A phenylalanine sits amid prolines and leucines on the helical surface considered here, with charged side chains around the rim. It belongs to the target, a transcription regulator PadR N-terminal domain-containing protein from the TACK group.

The target sequence is: MRPPEDPLVSFVRGSYRLIILSLLESSVMHGYQILKTLERITGQKPKISTLYSILKDMERNGFLASRMEETRRIYRLTEKGRKVLNEFRSRIGEGAFRILEVILTPRASSP

The starting design, a helical minibinder of 84 residues, is: NDLFRIIWDFLKGARKAVLSAERIRKKNGSSSSVKKAVRLASIFAYIALDGYDSFPDISDDPDERKALQELADKLKKDLDELNQ

That phenylalanine is the target's F11. Every structure and outcome here comes from prediction, and no affinity has been measured. Each trial makes replacements in the binder and is compared with the baseline, the best design up to that point.

Does F44I reduce how well the binder holds onto the target? Yes, the predicted hold is reduced. F44, in the binder's second helix, lies against the target's P7, L8 and F11, whereas isoleucine keeps only F11. The binder's S20 and L40 pick up P7 and L8, but apparently cannot make up for the broad aromatic ring. The starting design remains the baseline.

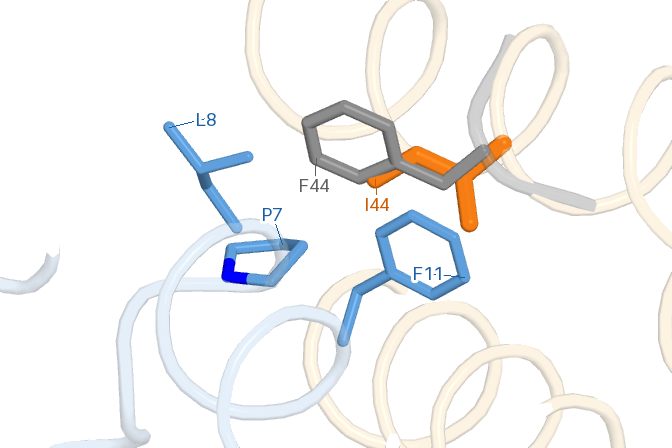
F44I beside the target's P7, L8 and F11, with the old side chain in gray, the new one in orange and the target's residues in blue. In every panel, a dashed line is a polar contact in that particular model; the description keeps to bonds found in a majority of the models.

Is K16E+R39Q+F44I+S54D a gain, a loss or a wash? A large predicted loss, with no reliable bound arrangement. In the baseline, the binder's K16 only grazes the target's S10, R39 makes no lasting contact, and S54 hydrogen-bonds to the backbone of the target's R91. F44I is less damaging alone, so the other replacements probably add to the harm. Each makes the binder more negative, but their effects cannot be separated.

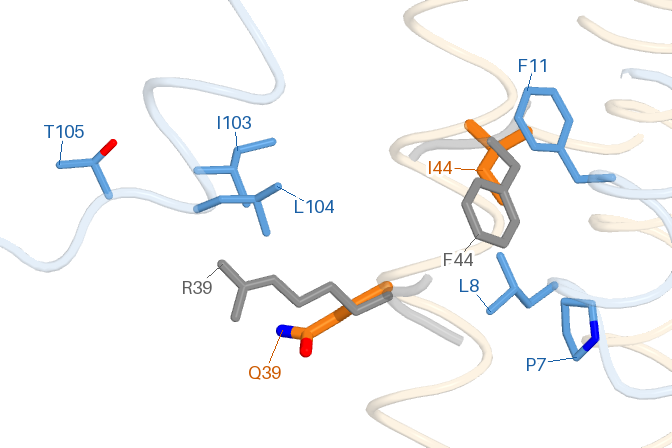
F44I and R39Q, with the target's P7, L8, F11, I103, L104 and T105.

Does R5N compromise recognition of the target? No, predicted recognition improves greatly. R5, in the binder's first helix, puts a positive charge close to the target's R17. Asparagine still rests against R17, but is neutral and forms a hydrogen bond to the target's D57. Elsewhere, the binder's L3 and I47 gain contact with the target's V84 and I99. Relief of charge repulsion is a likely reason for the improvement, and R5N enters the baseline.

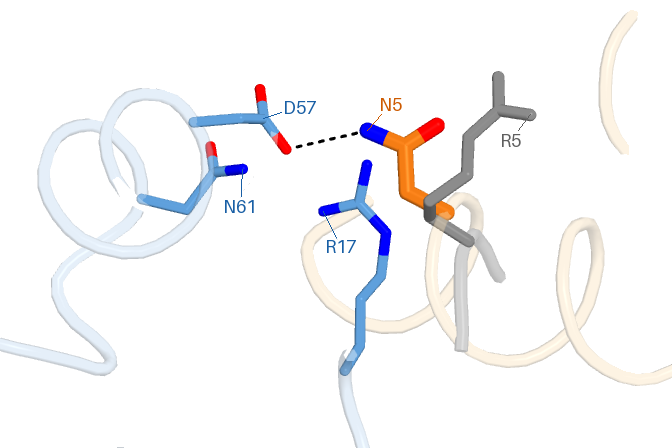
R5N with the target's R17, D57 and N61.

Does I24L loosen the binder's hold? Yes, the modelled hold is weaker. I24, late in the first helix, touches the target's P4 and P7, while leucine reaches only P4. Farther away, the binder's D2, N5 and I6 lose contacts with the target's K80, D57 and F63, respectively. The two side chains are the same size, so the position of the branch probably matters to the fit. I24 stays.

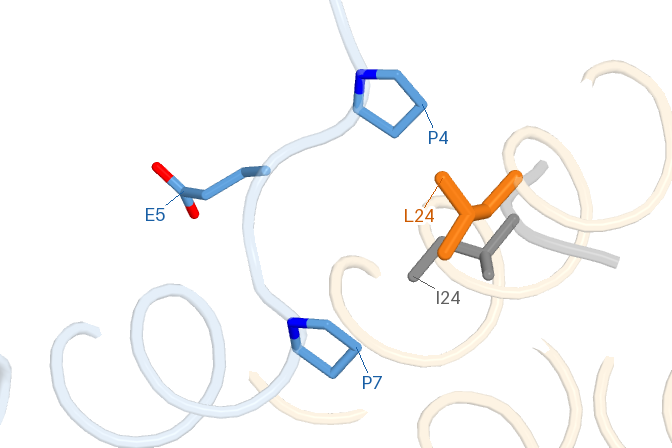
I24L with the target's P4, E5 and P7.

What does R23E+K27E+A37K+G51A bring: gain, loss or wash? A predicted gain. In the first helix, E23 keeps the arginine's contact with the target's P4, and E27 settles against that proline, which lysine only brushed. In the second helix, K37 forms a salt bridge with the target's D6 and lies along P7, where alanine hardly reached. A51 adds a light touch on the target's I92.

Better charge matching near the target's acidic E5 and D6 is plausible, as is a steadier helix with alanine in place of glycine, but no replacement is tested alone. The hydrogen bond from the binder's N5 to the target's D57 disappears, so it seems dispensable. All four replacements join the baseline.

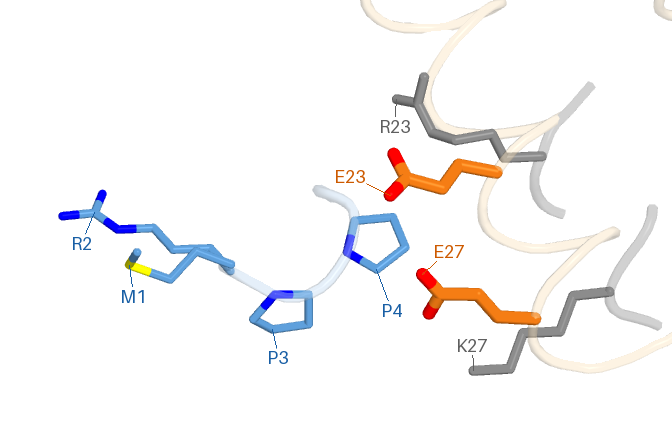
K27E and R23E with the target's M1, R2, P3 and P4.

Is recognition compromised by N5Q+D9E? Yes, it is predicted to suffer. Each replacement lengthens a first-helix side chain by one methylene. Q5 still leans on the target's R17, but E9 loses the salt bridge that D9 makes with R17 and only skims it and G14. Keeping the charge does not guarantee keeping the geometry. The lost bridge is the likelier cause, although the pair is not separated, and neither replacement is kept.

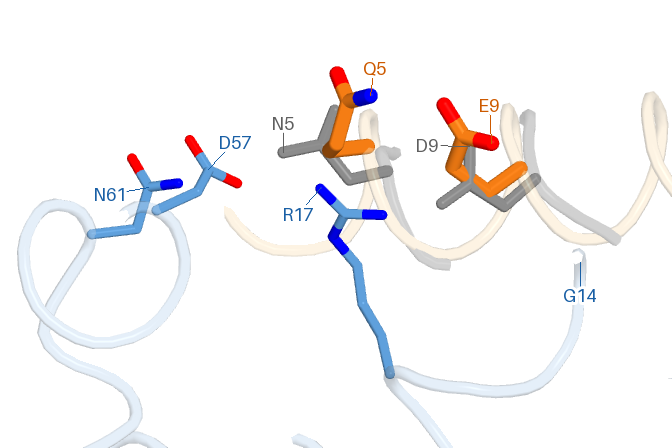
N5Q and D9E with the target's G14, R17, D57 and N61.

Does D80E weaken the hold on the target? No, the predicted hold is about the same. This position is in the binder's third helix, and neither acid makes a lasting contact with the target. A few contacts shift elsewhere, with no clear net effect. The baseline keeps D80.

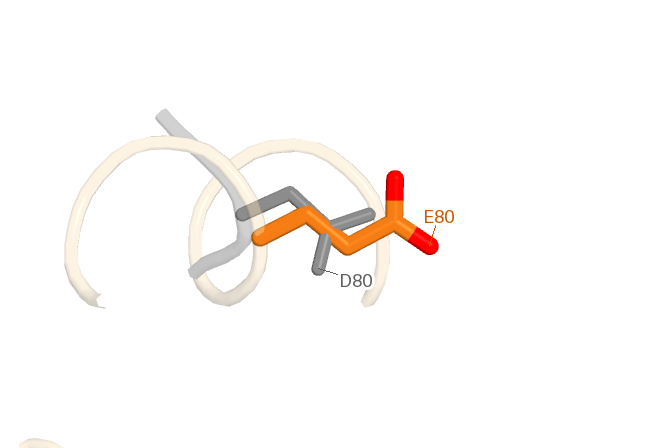
D80E, with no target residue near enough to be drawn.

Gain, loss or wash for L3H+P56Y? A computed loss. L3, early in the first helix, rests against the target's V84 and E87. Histidine keeps V84 and hydrogen-bonds to E87. In the loop after the second helix, tyrosine gives up proline's faint contact with the target's R91, and elsewhere the binder's F10 loses the target's L100. A less hydrophobic position 3 or a looser loop could outweigh the new hydrogen bond. Both replacements are dropped.

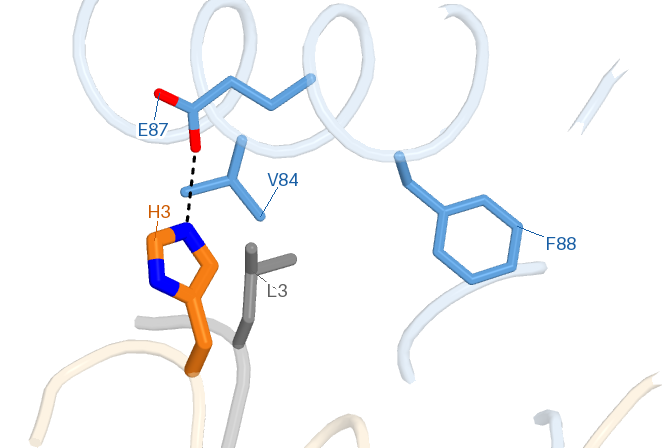
L3H with the target's V84, E87 and F88.

Does D2F+S54D impair recognition? Yes, the prediction is for poorer recognition. Near the binder's N-terminus, D2 touches the target's F63, while phenylalanine spreads across R17, L21, M58, F63 and V84. At the end of the second helix, D54 sits closer to the target's R91 and I92 than serine does, with a backbone hydrogen bond to R91. These richer contacts do not explain the decline, and the baseline stands.

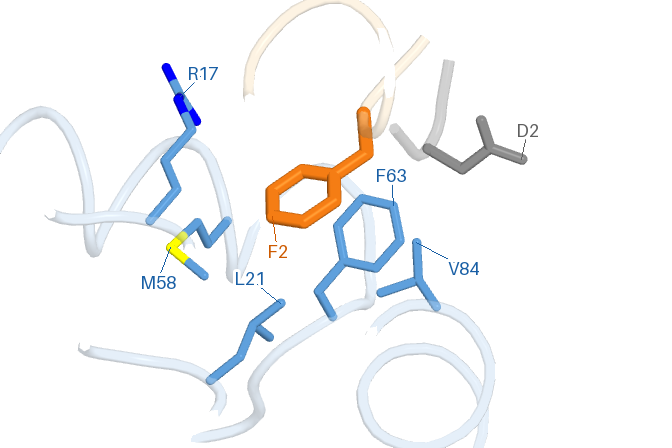
D2F with the target's R17, L21, M58, F63 and V84.

Does the binder hold on less well with A21S+E23I+E27Q+K37N? Yes, the expected hold is reduced. S21, like alanine, just brushes the target's P7, and I23 maintains contact with P4. Q27, however, draws back from P4, and N37 keeps P7 but loses the salt bridge to the target's D6. This fits the idea that the charges acquired earlier are useful, though it cannot show which matters most. The set is discarded.

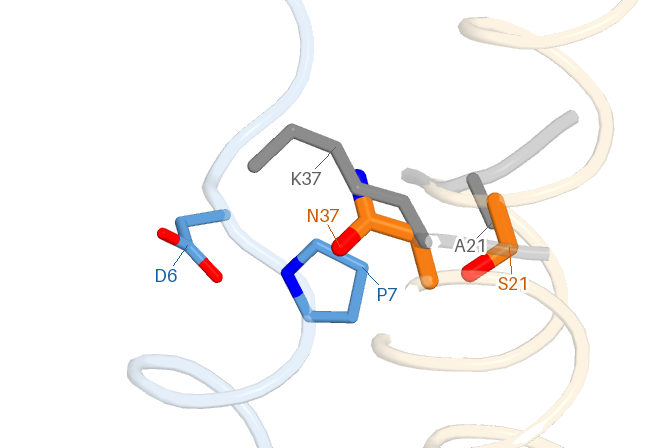
K37N and A21S with the target's D6 and P7.

Is N5G+D73E a gain, a loss or a wash? A predicted loss. Without a side chain, G5 scarcely meets the target's R17, and the binder's neighbouring L3, I6 and F10 rearrange their contacts. Position 73, in the third helix, stays clear of the target with either acid. Glycine is therefore the likelier culprit, and it may also loosen the helix. Merely lacking a positive charge at position 5 seems insufficient, and the baseline is unchanged.

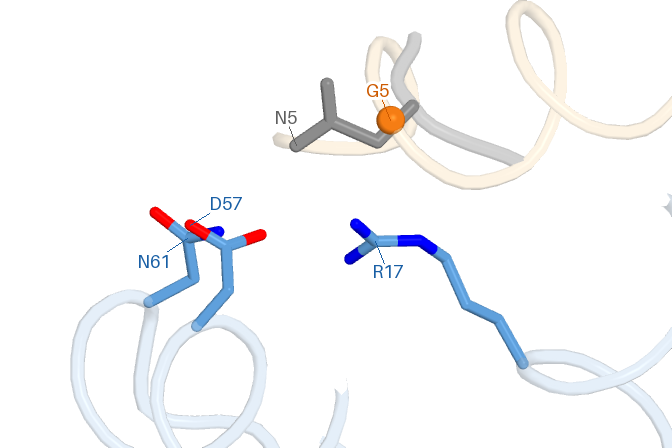
N5G with the target's R17, D57 and N61.

Does A41R compromise recognition? Yes, severely: the prediction no longer settles on a convincing complex. A41, in the second helix, lies just within reach of the target's P7. Although the target's acidic D6 is nearby, there is probably too little room for a long, charged side chain. A residue that makes little contact may still need to be small, and A41 stays.

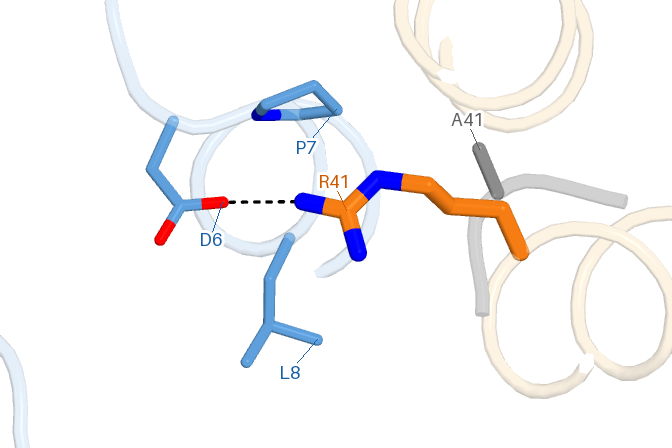
A41R with the target's D6, P7 and L8.

Is the hold on the target reduced by D2W+A17V? Yes, the predicted hold falls sharply, and the binder's placement becomes uncertain. In the baseline, D2 meets the target's F63, and A17, midway along the first helix, sits against the target's P7. Tryptophan adds considerable bulk, while branched valine could crowd the proline and is less suited to a helix than alanine. Either could be responsible, and neither is kept.

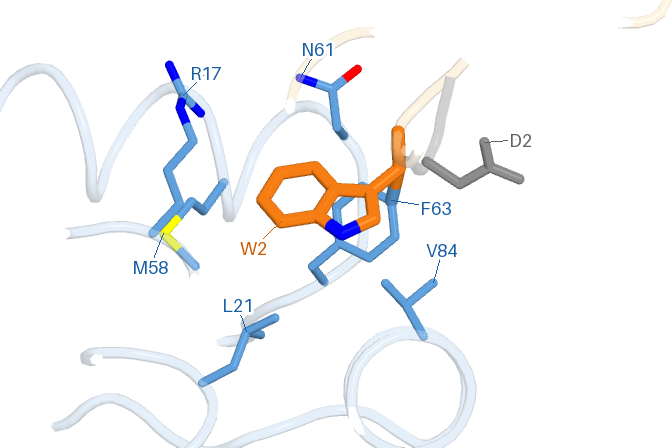
D2W with the target's R17, L21, M58, N61, F63 and V84.

How does D2E+I6V+A17G+E23L come out: gain, loss or wash? A wash, as modelled. E2 forms a salt bridge with the target's R17 and touches F63 and V84, but also approaches the like charge of the target's D57. V6 preserves isoleucine's contacts with the target's R17 and F88, G17 eases away from P7, and L23 still meets P4. Small benefits and costs may cancel. Position 23 evidently need not be acidic in this combination, but the baseline is retained.

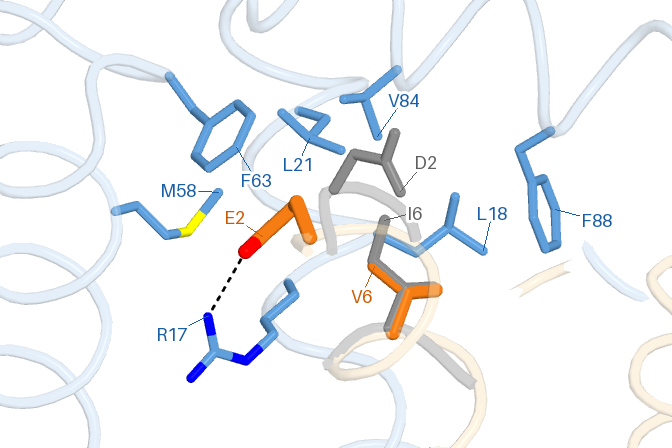
D2E and I6V with the target's R17, L18, L21, M58, F63, V84 and F88.

Does F10R+D57A harm recognition of the target? Yes, predicted recognition is badly compromised, and no dependable binding mode emerges. The binder's F10, in the first helix, nestles against the target's F11, S15 and L100, with a backbone hydrogen bond to G14. Arginine would put a charge into this largely nonpolar setting. Meanwhile, alanine cannot make the salt bridge from the binder's loop residue D57 to the target's R91. Both changes are plausibly costly, and both are left behind.

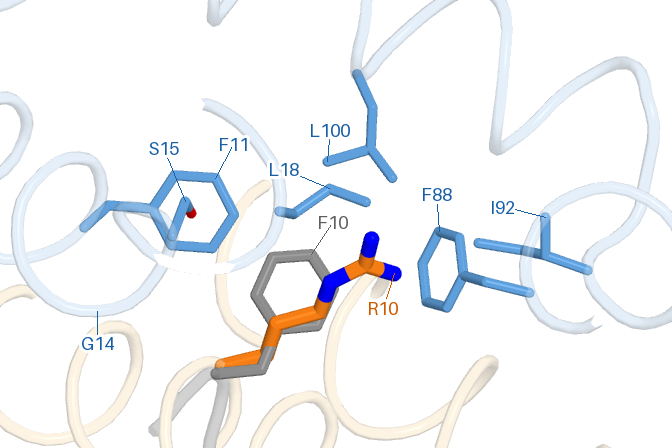
F10R, with the variant laid onto the earlier design's pose, among the target's F11, G14, S15, L18, F88, I92 and L100.

Does N5W+I24W+K37I+F55V weaken the binder's hold? Yes, the computed hold is far weaker, with no trustworthy placement on the target. Tryptophans replace compact side chains beside the target's R17 and P4. Isoleucine removes the charge that pairs with the target's D6, and valine shrinks the loop residue that covers the target's F88 and R91. With both ends of the interface disturbed, no single cause can be identified. The baseline stays as it is.

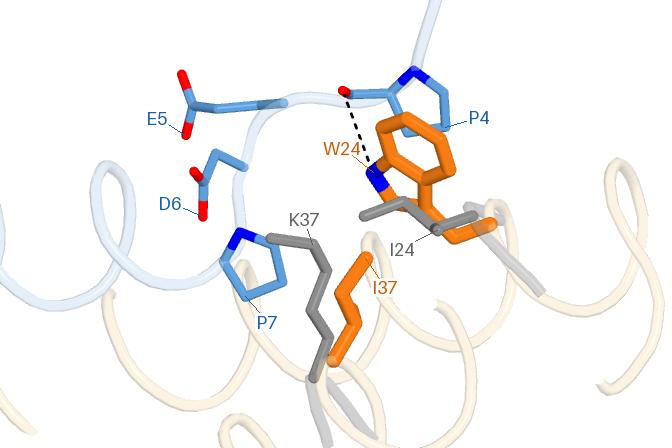
I24W and K37I with the target's P4, E5, D6 and P7.

Is F44Y+D50Q a gain, a loss or a wash? A predicted gain. Tyrosine preserves the ring's contacts with the target's P7, L8, F11 and I103. Farther along the second helix, D50 only skirts the target's I92 and A96, whereas the longer, neutral glutamine hydrogen-bonds to the backbone of I92. The binder's A51 also gains contact with the target's F88. Trading a charge beside nonpolar residues for a hydrogen bond is an attractive explanation, but tyrosine may contribute too. Both replacements enter the baseline.

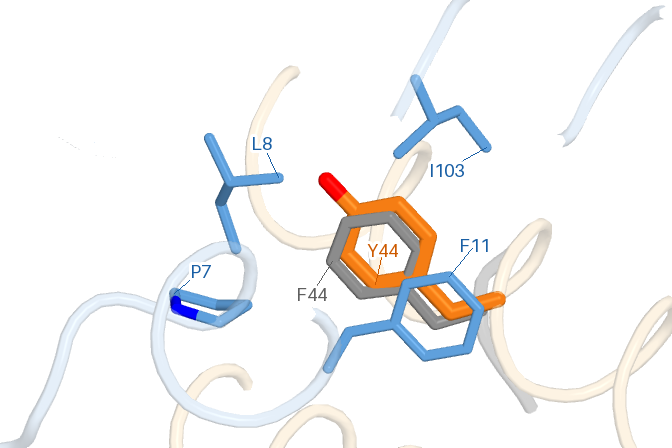
F44Y with the target's P7, L8, F11 and I103.

This design is the best overall. It carries R5N+R23E+K27E+A37K+F44Y+D50Q+G51A, has a confidently modelled interface, and is predicted to be far better than the start.

Its sequence is: NDLFNIIWDFLKGARKAVLSAEEIRKENGSSSSVKKKVRLASIYAYIALQAYDSFPDISDDPDERKALQELADKLKKDLDELNQ

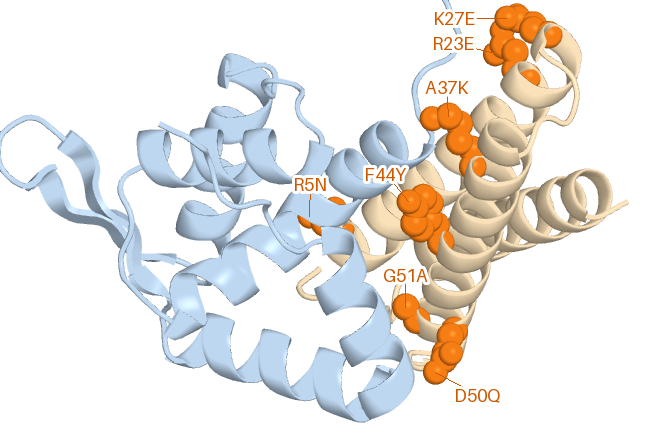
The whole final complex, with the target in pale blue, the binder in pale orange and the side chains that differ from the start as orange spheres.

The predictions favor a binder with a nonpolar centre: aromatic rings at positions 10 and 44 against the target's F11 and its neighbours, I47 against the target's I99 and L100, and F55 over the target's F88 and R91. The binder's L3 and I6 extend that surface toward the target's V84 and F88. Near the target's P7, small residues are favored at binder positions 17 and 41, and isoleucine is preferred to leucine at 24.

Around the rim, the favored binder has a compact, neutral N5 and a short, acidic D9 beside the target's R17. Its K37 pairs with the target's D6, its D57 pairs with the target's R91, and its Q50 reaches the backbone of the target's I92. Apart from N5, the support for these polar choices comes from modelled contacts and combined replacements.

The predictions argue against placing a positive charge at position 5, next to the target's R17, trading the ring at 44 for isoleucine, or crowding position 41. More tentatively, they disfavor charge at 10, glycine at 5, and added bulk at 2 or 17, however many new contacts a larger side chain seems to offer.